Client: The target is an Activator of Hsp90 ATPase-like protein from Umboniibacter: MSMVNEPAMTANFELSVEISAPLGEVWRSLIDDIGLWWPPEFFTSDKTKSIALEPFPGGRLFEDYGEHGGLLWYHVVAIEKESSLLLSGYLLPPFGGPAVTSLRVALAKSSSGVILTINDAIFGAVGGYDPVEDWRLLFEGGFKTFVERPKQ

The starting design is a 72-residue minibinder: GEEEEEEAEIAFALAFVRRQLEKVEAAPVGSLQFENPLMKVRIQYDRFVDAGHYDAAEEVRRLMEEVLERRQ

Where do they meet?

Consultant: The binder's first helix lays F12, A13 and F16 against a target surface formed by P39, E41, F42, L137 and G141, while its R19 and K23 pair with the target's D134. Its second helix reaches the target's P94 through L32 and N36, and P40 through R47. All structures and binding outcomes here are computed, not measured. Each round alters the current lead, initially the starting design.

Client: Briefly, what does F12T/K23R do to binding?

Consultant: It is predicted to impair it severely. The binder's F12 lies against the target's P39, E41, F42, L137 and G141, and K23 forms a salt bridge with D134. The variant has no reliable placement. Arginine keeps the charge, so losing the ring is the likelier cause, though the changes aren't separated. Neither is kept.

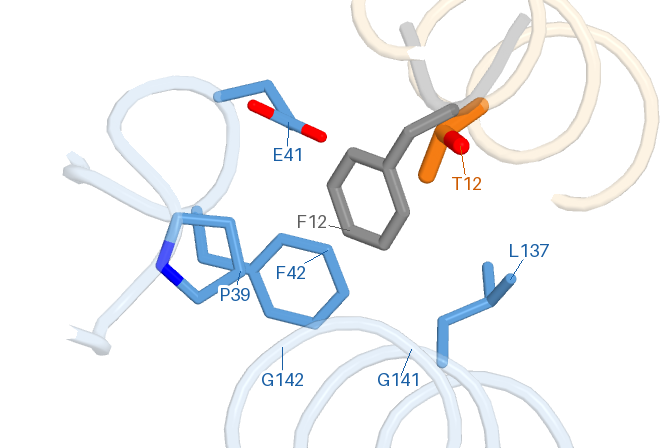
F12T is shown near the target's P39, E41, F42, L137 and G141, with the old side chain gray, the new one orange and target residues blue. Dashes in these pictures mark polar contacts in a single prediction; the description keeps to bonds found in a majority of the models.

Client: Does F16Y/Q44Y leave binding unchanged?

Consultant: No, predicted binding falls sharply. The binder's F16 rests on the target's E41 and F42, while Q44, in the second helix, only grazes E41. Added hydroxyl or bulk might crowd that spot, but with no trustworthy pose, the cause stays open. The start remains the lead.

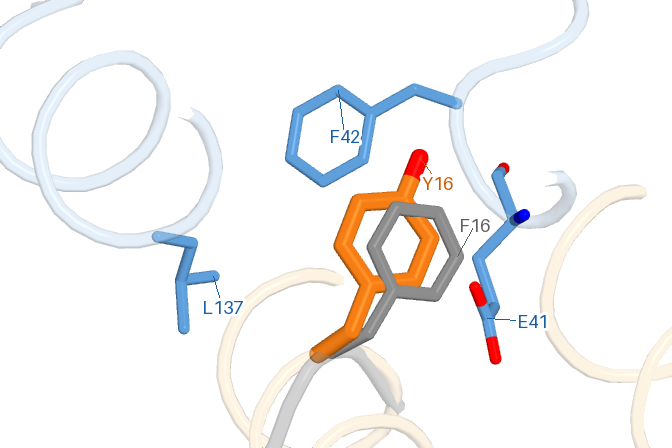
F16Y, laid onto the earlier design's pose, is shown with the target's E41, F42 and L137.

Client: How does E5K/F16L stack up against the current lead?

Consultant: Far behind in predicted binding, and it can't be placed with confidence. Lysine at binder position 5 puts like charge near the target's R149, which E5 only brushes. Leucine at 16 stays hydrophobic but lacks the flat ring that covers the target's E41 and F42. Either could contribute, and both are dropped.

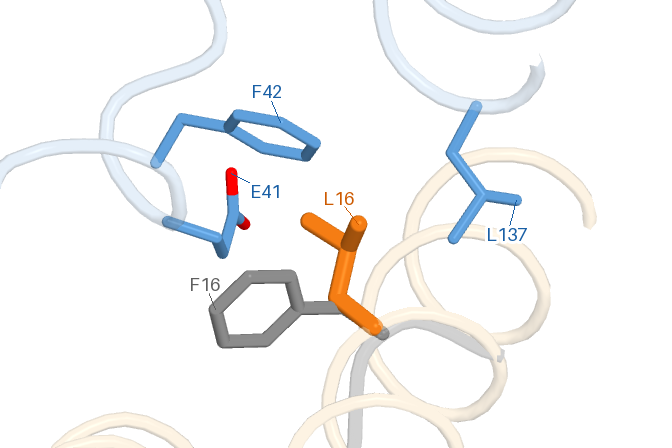
F16L is shown beside the target's E41, F42 and L137.

Client: And R19Y/K23R, in brief?

Consultant: A large predicted loss, so the lead stands. The binder's R19 hydrogen-bonds to the target's D130 backbone, lies along E133 and L137, and shares D134 with K23. Tyrosine can't supply a positive charge to this acidic patch, which may explain why no dependable pose emerges, though K23R could also matter.

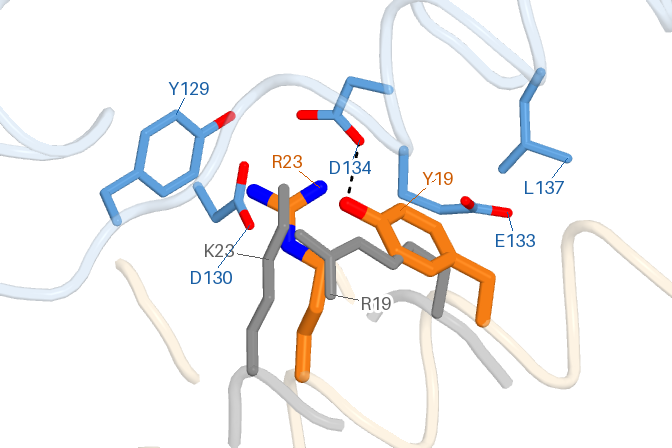
R19Y and K23R are shown with the target's Y129, D130, E133, D134 and L137.

Client: Is binding the same after E9R/L32E?

Consultant: No, it is predicted to go up. In the binder's first helix, E9 sits marginally against the target's E41, acid beside acid, whereas R9 makes a salt bridge with it. Binder position 32 touches the target's P94 as either leucine or glutamate. The new charge pair is a plausible reason, although it isn't tested alone. Both changes enter the lead.

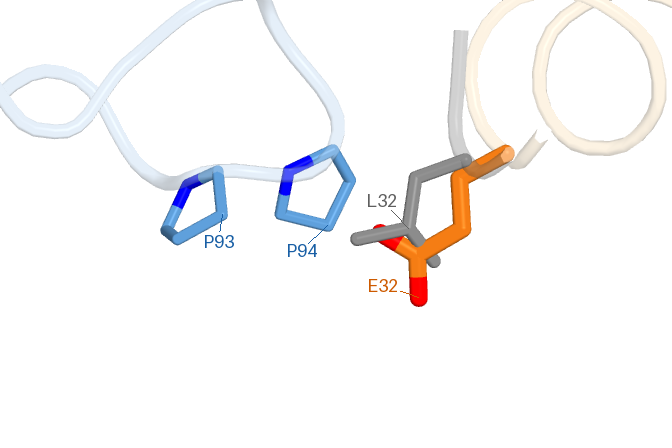
L32E is shown next to the target's P93 and P94.

Client: Where does F12V/E32L stand against that new lead?

Consultant: Far behind on predicted binding, with no settled pose. E32L restores the binder's original leucine beside the target's P94. Valine at 12 is hydrophobic, but probably too short to span the target from P39 to G141 as phenylalanine does. The pair is discarded.

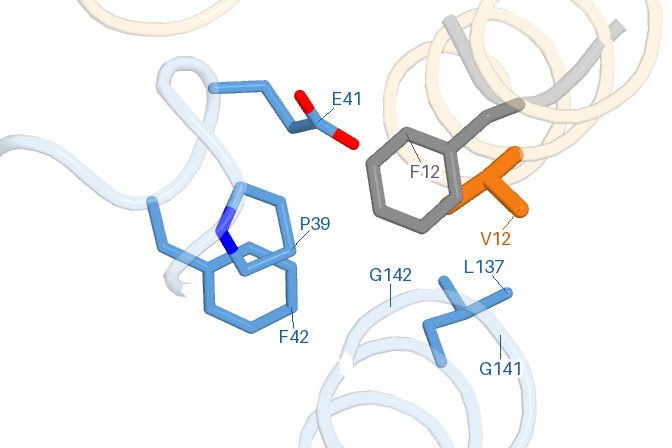
F12V is shown among the target's P39, E41, F42, L137, G141 and G142.

Client: K23F/K40H?

Consultant: Much worse, by prediction. Phenylalanine at binder position 23 can't form lysine's salt bridge with the target's D134, while the binder's K40, in the second helix, has no stable contact to lose. That points toward position 23, but the variant's placement is too uncertain to confirm it. The lead stays.

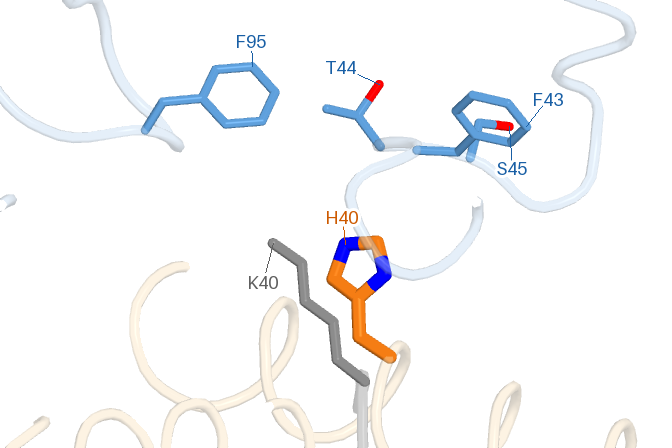
K40H is shown near the target's F43, T44, S45 and F95.

Client: Does A13L/Q44K leave binding where it is?

Consultant: No, computed binding drops steeply, and neither change is kept. The binder's A13 sits against the target's E41, and Q44 just reaches the same residue. Leucine may be too bulky there, while lysine might be expected to suit an acid. Without a credible pose, the contacts can't settle it.

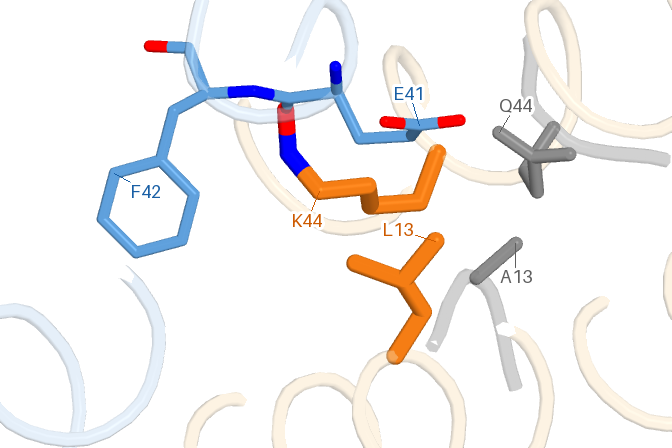
Q44K and A13L are shown with the target's E41 and F42.

Client: How does K40L compare with the current lead?

Consultant: It comes out ahead in predicted binding and becomes the lead. Where lysine holds no lasting contact, leucine nestles against the target's T44. Along the same binder helix, Q33 gains a hydrogen bond to the target's P93 backbone, N36 settles against P94, and I43 meets D46. This lone change earns the credit, probably because a compact nonpolar side chain seats the helix better against the target's loops.

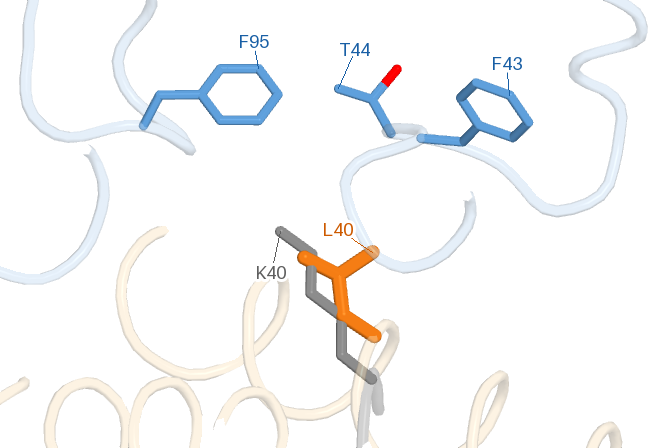
K40L is shown beside the target's F43, T44 and F95.

Client: Briefly, F16K/E32S?

Consultant: It is predicted to impair binding badly, leaving no convincing pose. Lysine replaces the binder's ring on the target's E41 and F42, and serine shortens the side chain touching P93 and P94. A charge that could pair with E41 seems a poor substitute for aromatic contact, though serine may share the blame. Both are set aside.

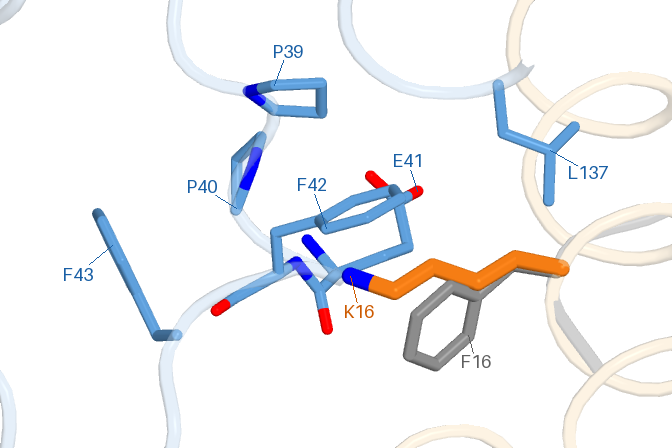
F16K, laid onto the earlier design's pose, is shown with the target's P39 through F43 and L137.

Client: Does binding hold steady with I43E?

Consultant: No, the prediction is far weaker, so isoleucine stays. The binder's I43 leans on the target's S45 and D46, but glutamate finds no stable partner. The binder also loses L40's contact with the target's T44 and R47's hydrogen bond to P40. Repulsion from D46 probably unsettles this stretch of the second helix.

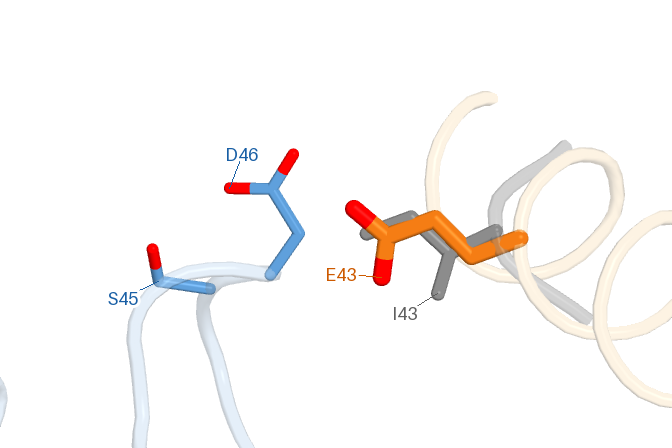
I43E is shown next to the target's S45 and D46.

Client: How does F16N/R47M measure up to the lead?

Consultant: Far behind in predicted binding, with its placement unresolved. Asparagine removes the binder's ring from the target's E41 and F42, and methionine can't donate R47's hydrogen bond to the target's P40 backbone. Each helix gives up an interaction, so the loss can't be apportioned. The lead is unchanged.

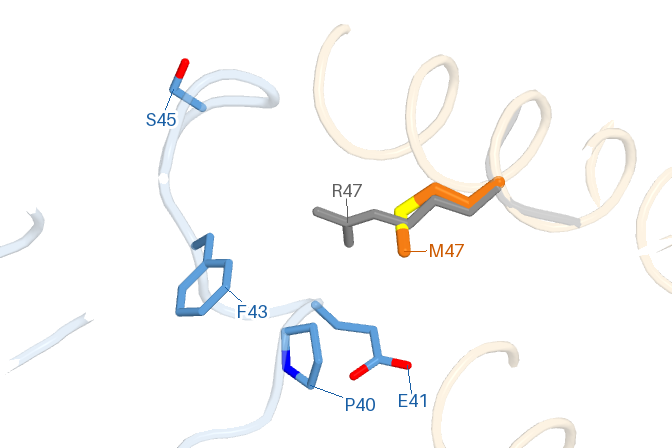
R47M, laid onto the earlier design's pose, is shown with the target's P40, E41, F43 and S45.

Client: What's the short answer on F12Y/E32L?

Consultant: No clear effect on predicted binding, so the lead stays. The binder's Y12 still covers the target's P39, E41, L137 and G141, losing F42 but adding a hydrogen bond to the L137 backbone. L32 touches the target's P93 and P94 just as E32 does. This suggests that an aromatic ring is what suits position 12, and that valine drives the F12V/E32L loss.

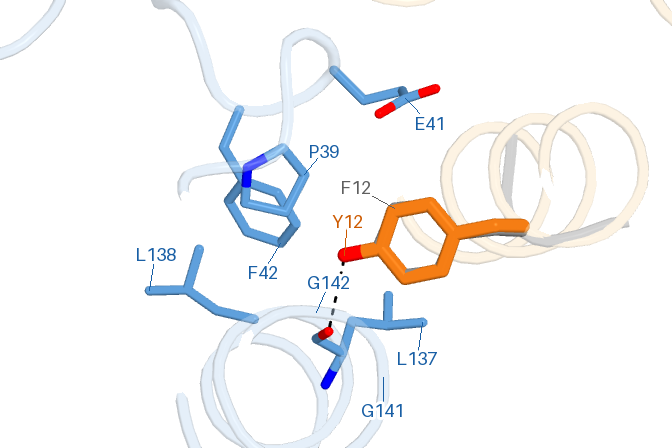
F12Y is shown among the target's P39, E41, F42, L137, L138, G141 and G142.

Client: Does R19K leave binding unchanged?

Consultant: No, predicted binding goes down, and arginine is retained. Lysine still touches the target's E133 and D134, but loses the salt bridge, the hydrogen bond to D130 and the contact with L137. The binder's F16 picks up L137, without making up the difference. Charge alone seems insufficient: arginine's longer reach and branched tip probably let it engage D130 and D134 together.

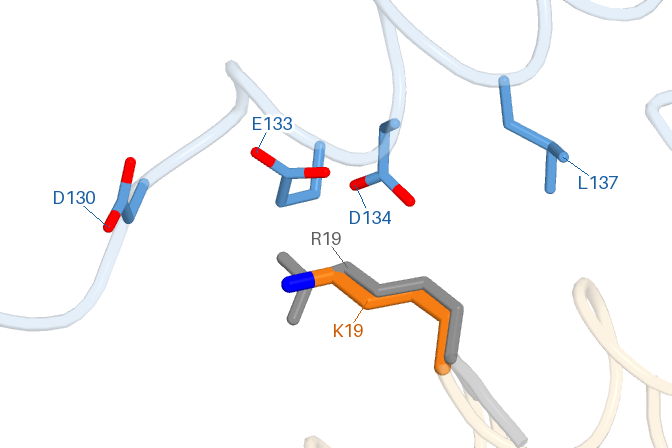
R19K is shown with the target's D130, E133, D134 and L137.

Client: Where does A15E/L40F land relative to the lead?

Consultant: Behind it in predicted binding, and it isn't adopted. The binder's E15 presses on the target's L137, which alanine only skims, and F40 reaches F95 as well as T44. Meanwhile the binder's R19 loses close packing with the target's D134 and L137. Glutamate may be crowding that arginine, or the ring may shift the fit. Added contacts can come at a neighbor's expense.

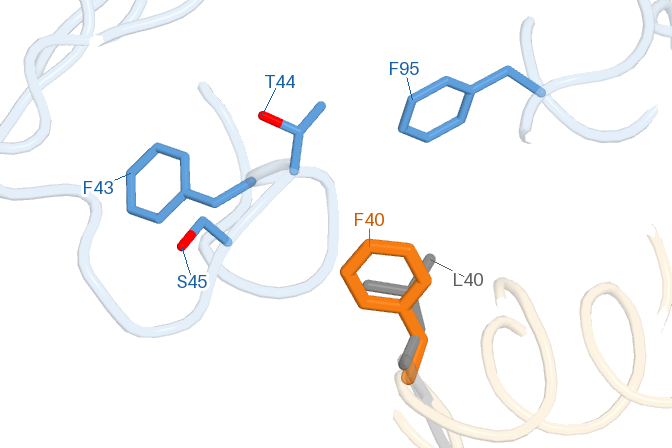
L40F is shown near the target's F43, T44, S45 and F95.

Client: Briefly, F12L/K23F?

Consultant: Predicted binding suffers heavily, and no pose is dependable. The binder gives up both its ring across the target's P39 to G141 patch and its K23 salt bridge to D134. K23F also appears in an earlier large loss, so leucine can't be judged separately. Neither goes forward.

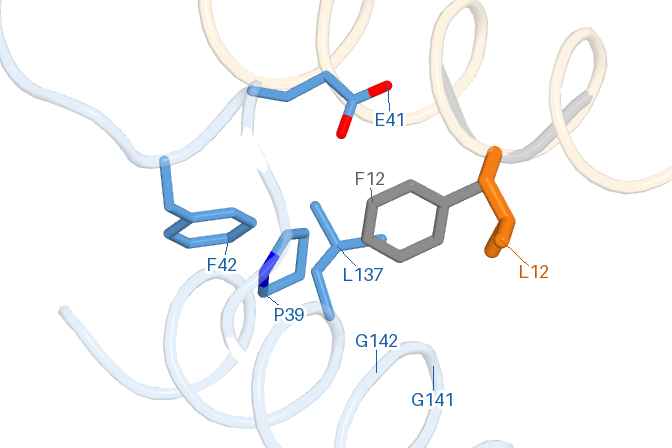
F12L, laid onto the earlier design's pose, is shown with the target's P39, E41, F42, L137, G141 and G142.

Client: Is binding unaffected by A13T/M39R?

Consultant: No, it is predicted to rise. The binder's T13 keeps alanine's contact with the target's E41 and adds a hydrogen bond to it. In the second helix, M39 scarcely reaches the target's T44, whereas R39 hydrogen-bonds to its backbone. The binder's N36 also gains contact with F95. Either new bond could be responsible, and both changes join the lead.

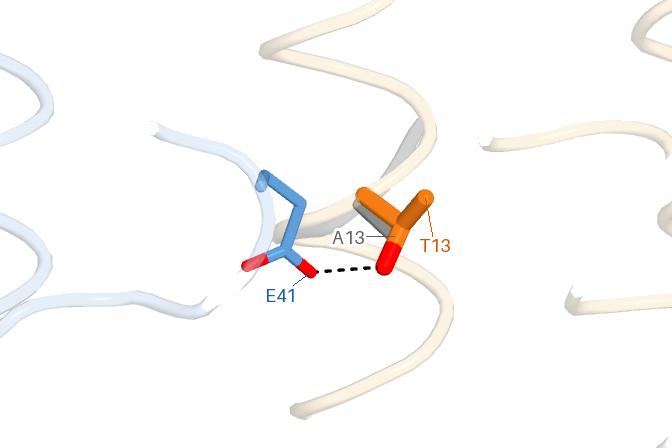
A13T is shown beside the target's E41.

Client: How does F12N/Q33I fare against the current lead?

Consultant: It falls behind in predicted binding and is dropped. The binder's N12 only grazes the target's E41, and T13 loses its hold on that residue. I33 trades glutamine's hydrogen bond to the target's P93 backbone for glancing contacts around that loop. Both changes plausibly cost something. The contacts don't explain why this loss is milder than with other nonaromatic residues at 12.

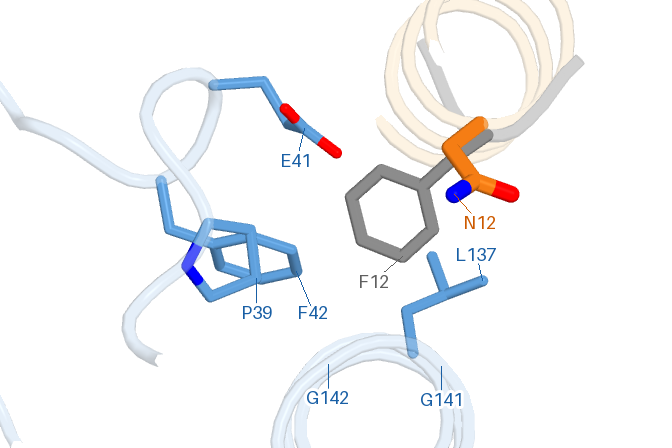
F12N is shown among the target's P39, E41, F42, L137, G141 and G142.

Client: Which design is best overall?

Consultant: The one carrying E9R/A13T/L32E/M39R/K40L. Its predicted binding is far better than the start's, and its interface is modelled with confidence. Its sequence is: GEEEEEEARIAFTLAFVRRQLEKVEAAPVGSEQFENPLRLVRIQYDRFVDAGHYDAAEEVRRLMEEVLERRQ

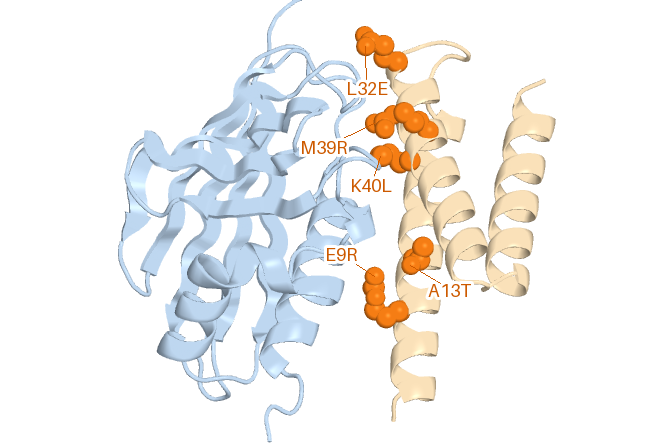
The whole final complex is shown with the target pale blue, the binder pale orange and side chains that differ from the start as orange spheres.

Client: So what does this target want from a binder?

Consultant: On the binder's first helix, the predictions favor an aromatic ring at 12, phenylalanine or tyrosine, over the target's P39, E41, L137 and G141, and phenylalanine at 16 against E41 and F42. Around those rings they favor partners for the target's acids: R9 and T13 for E41, and R19 and K23 for D134.

On the second helix, they favor leucine at 40 and isoleucine at 43 against the target's T44 to D46 loop, with Q33, R39 and R47 donating hydrogen bonds to the target's backbone. Position 32 appears to accept glutamate or leucine.

The evidence is firmest for binder positions 19, 40 and 43, each changed alone, while the rest comes from paired changes. The predictions argue against removing either ring, swapping R19 even for lysine, losing the charge at 23, or placing an acid at 43 beside the target's D46.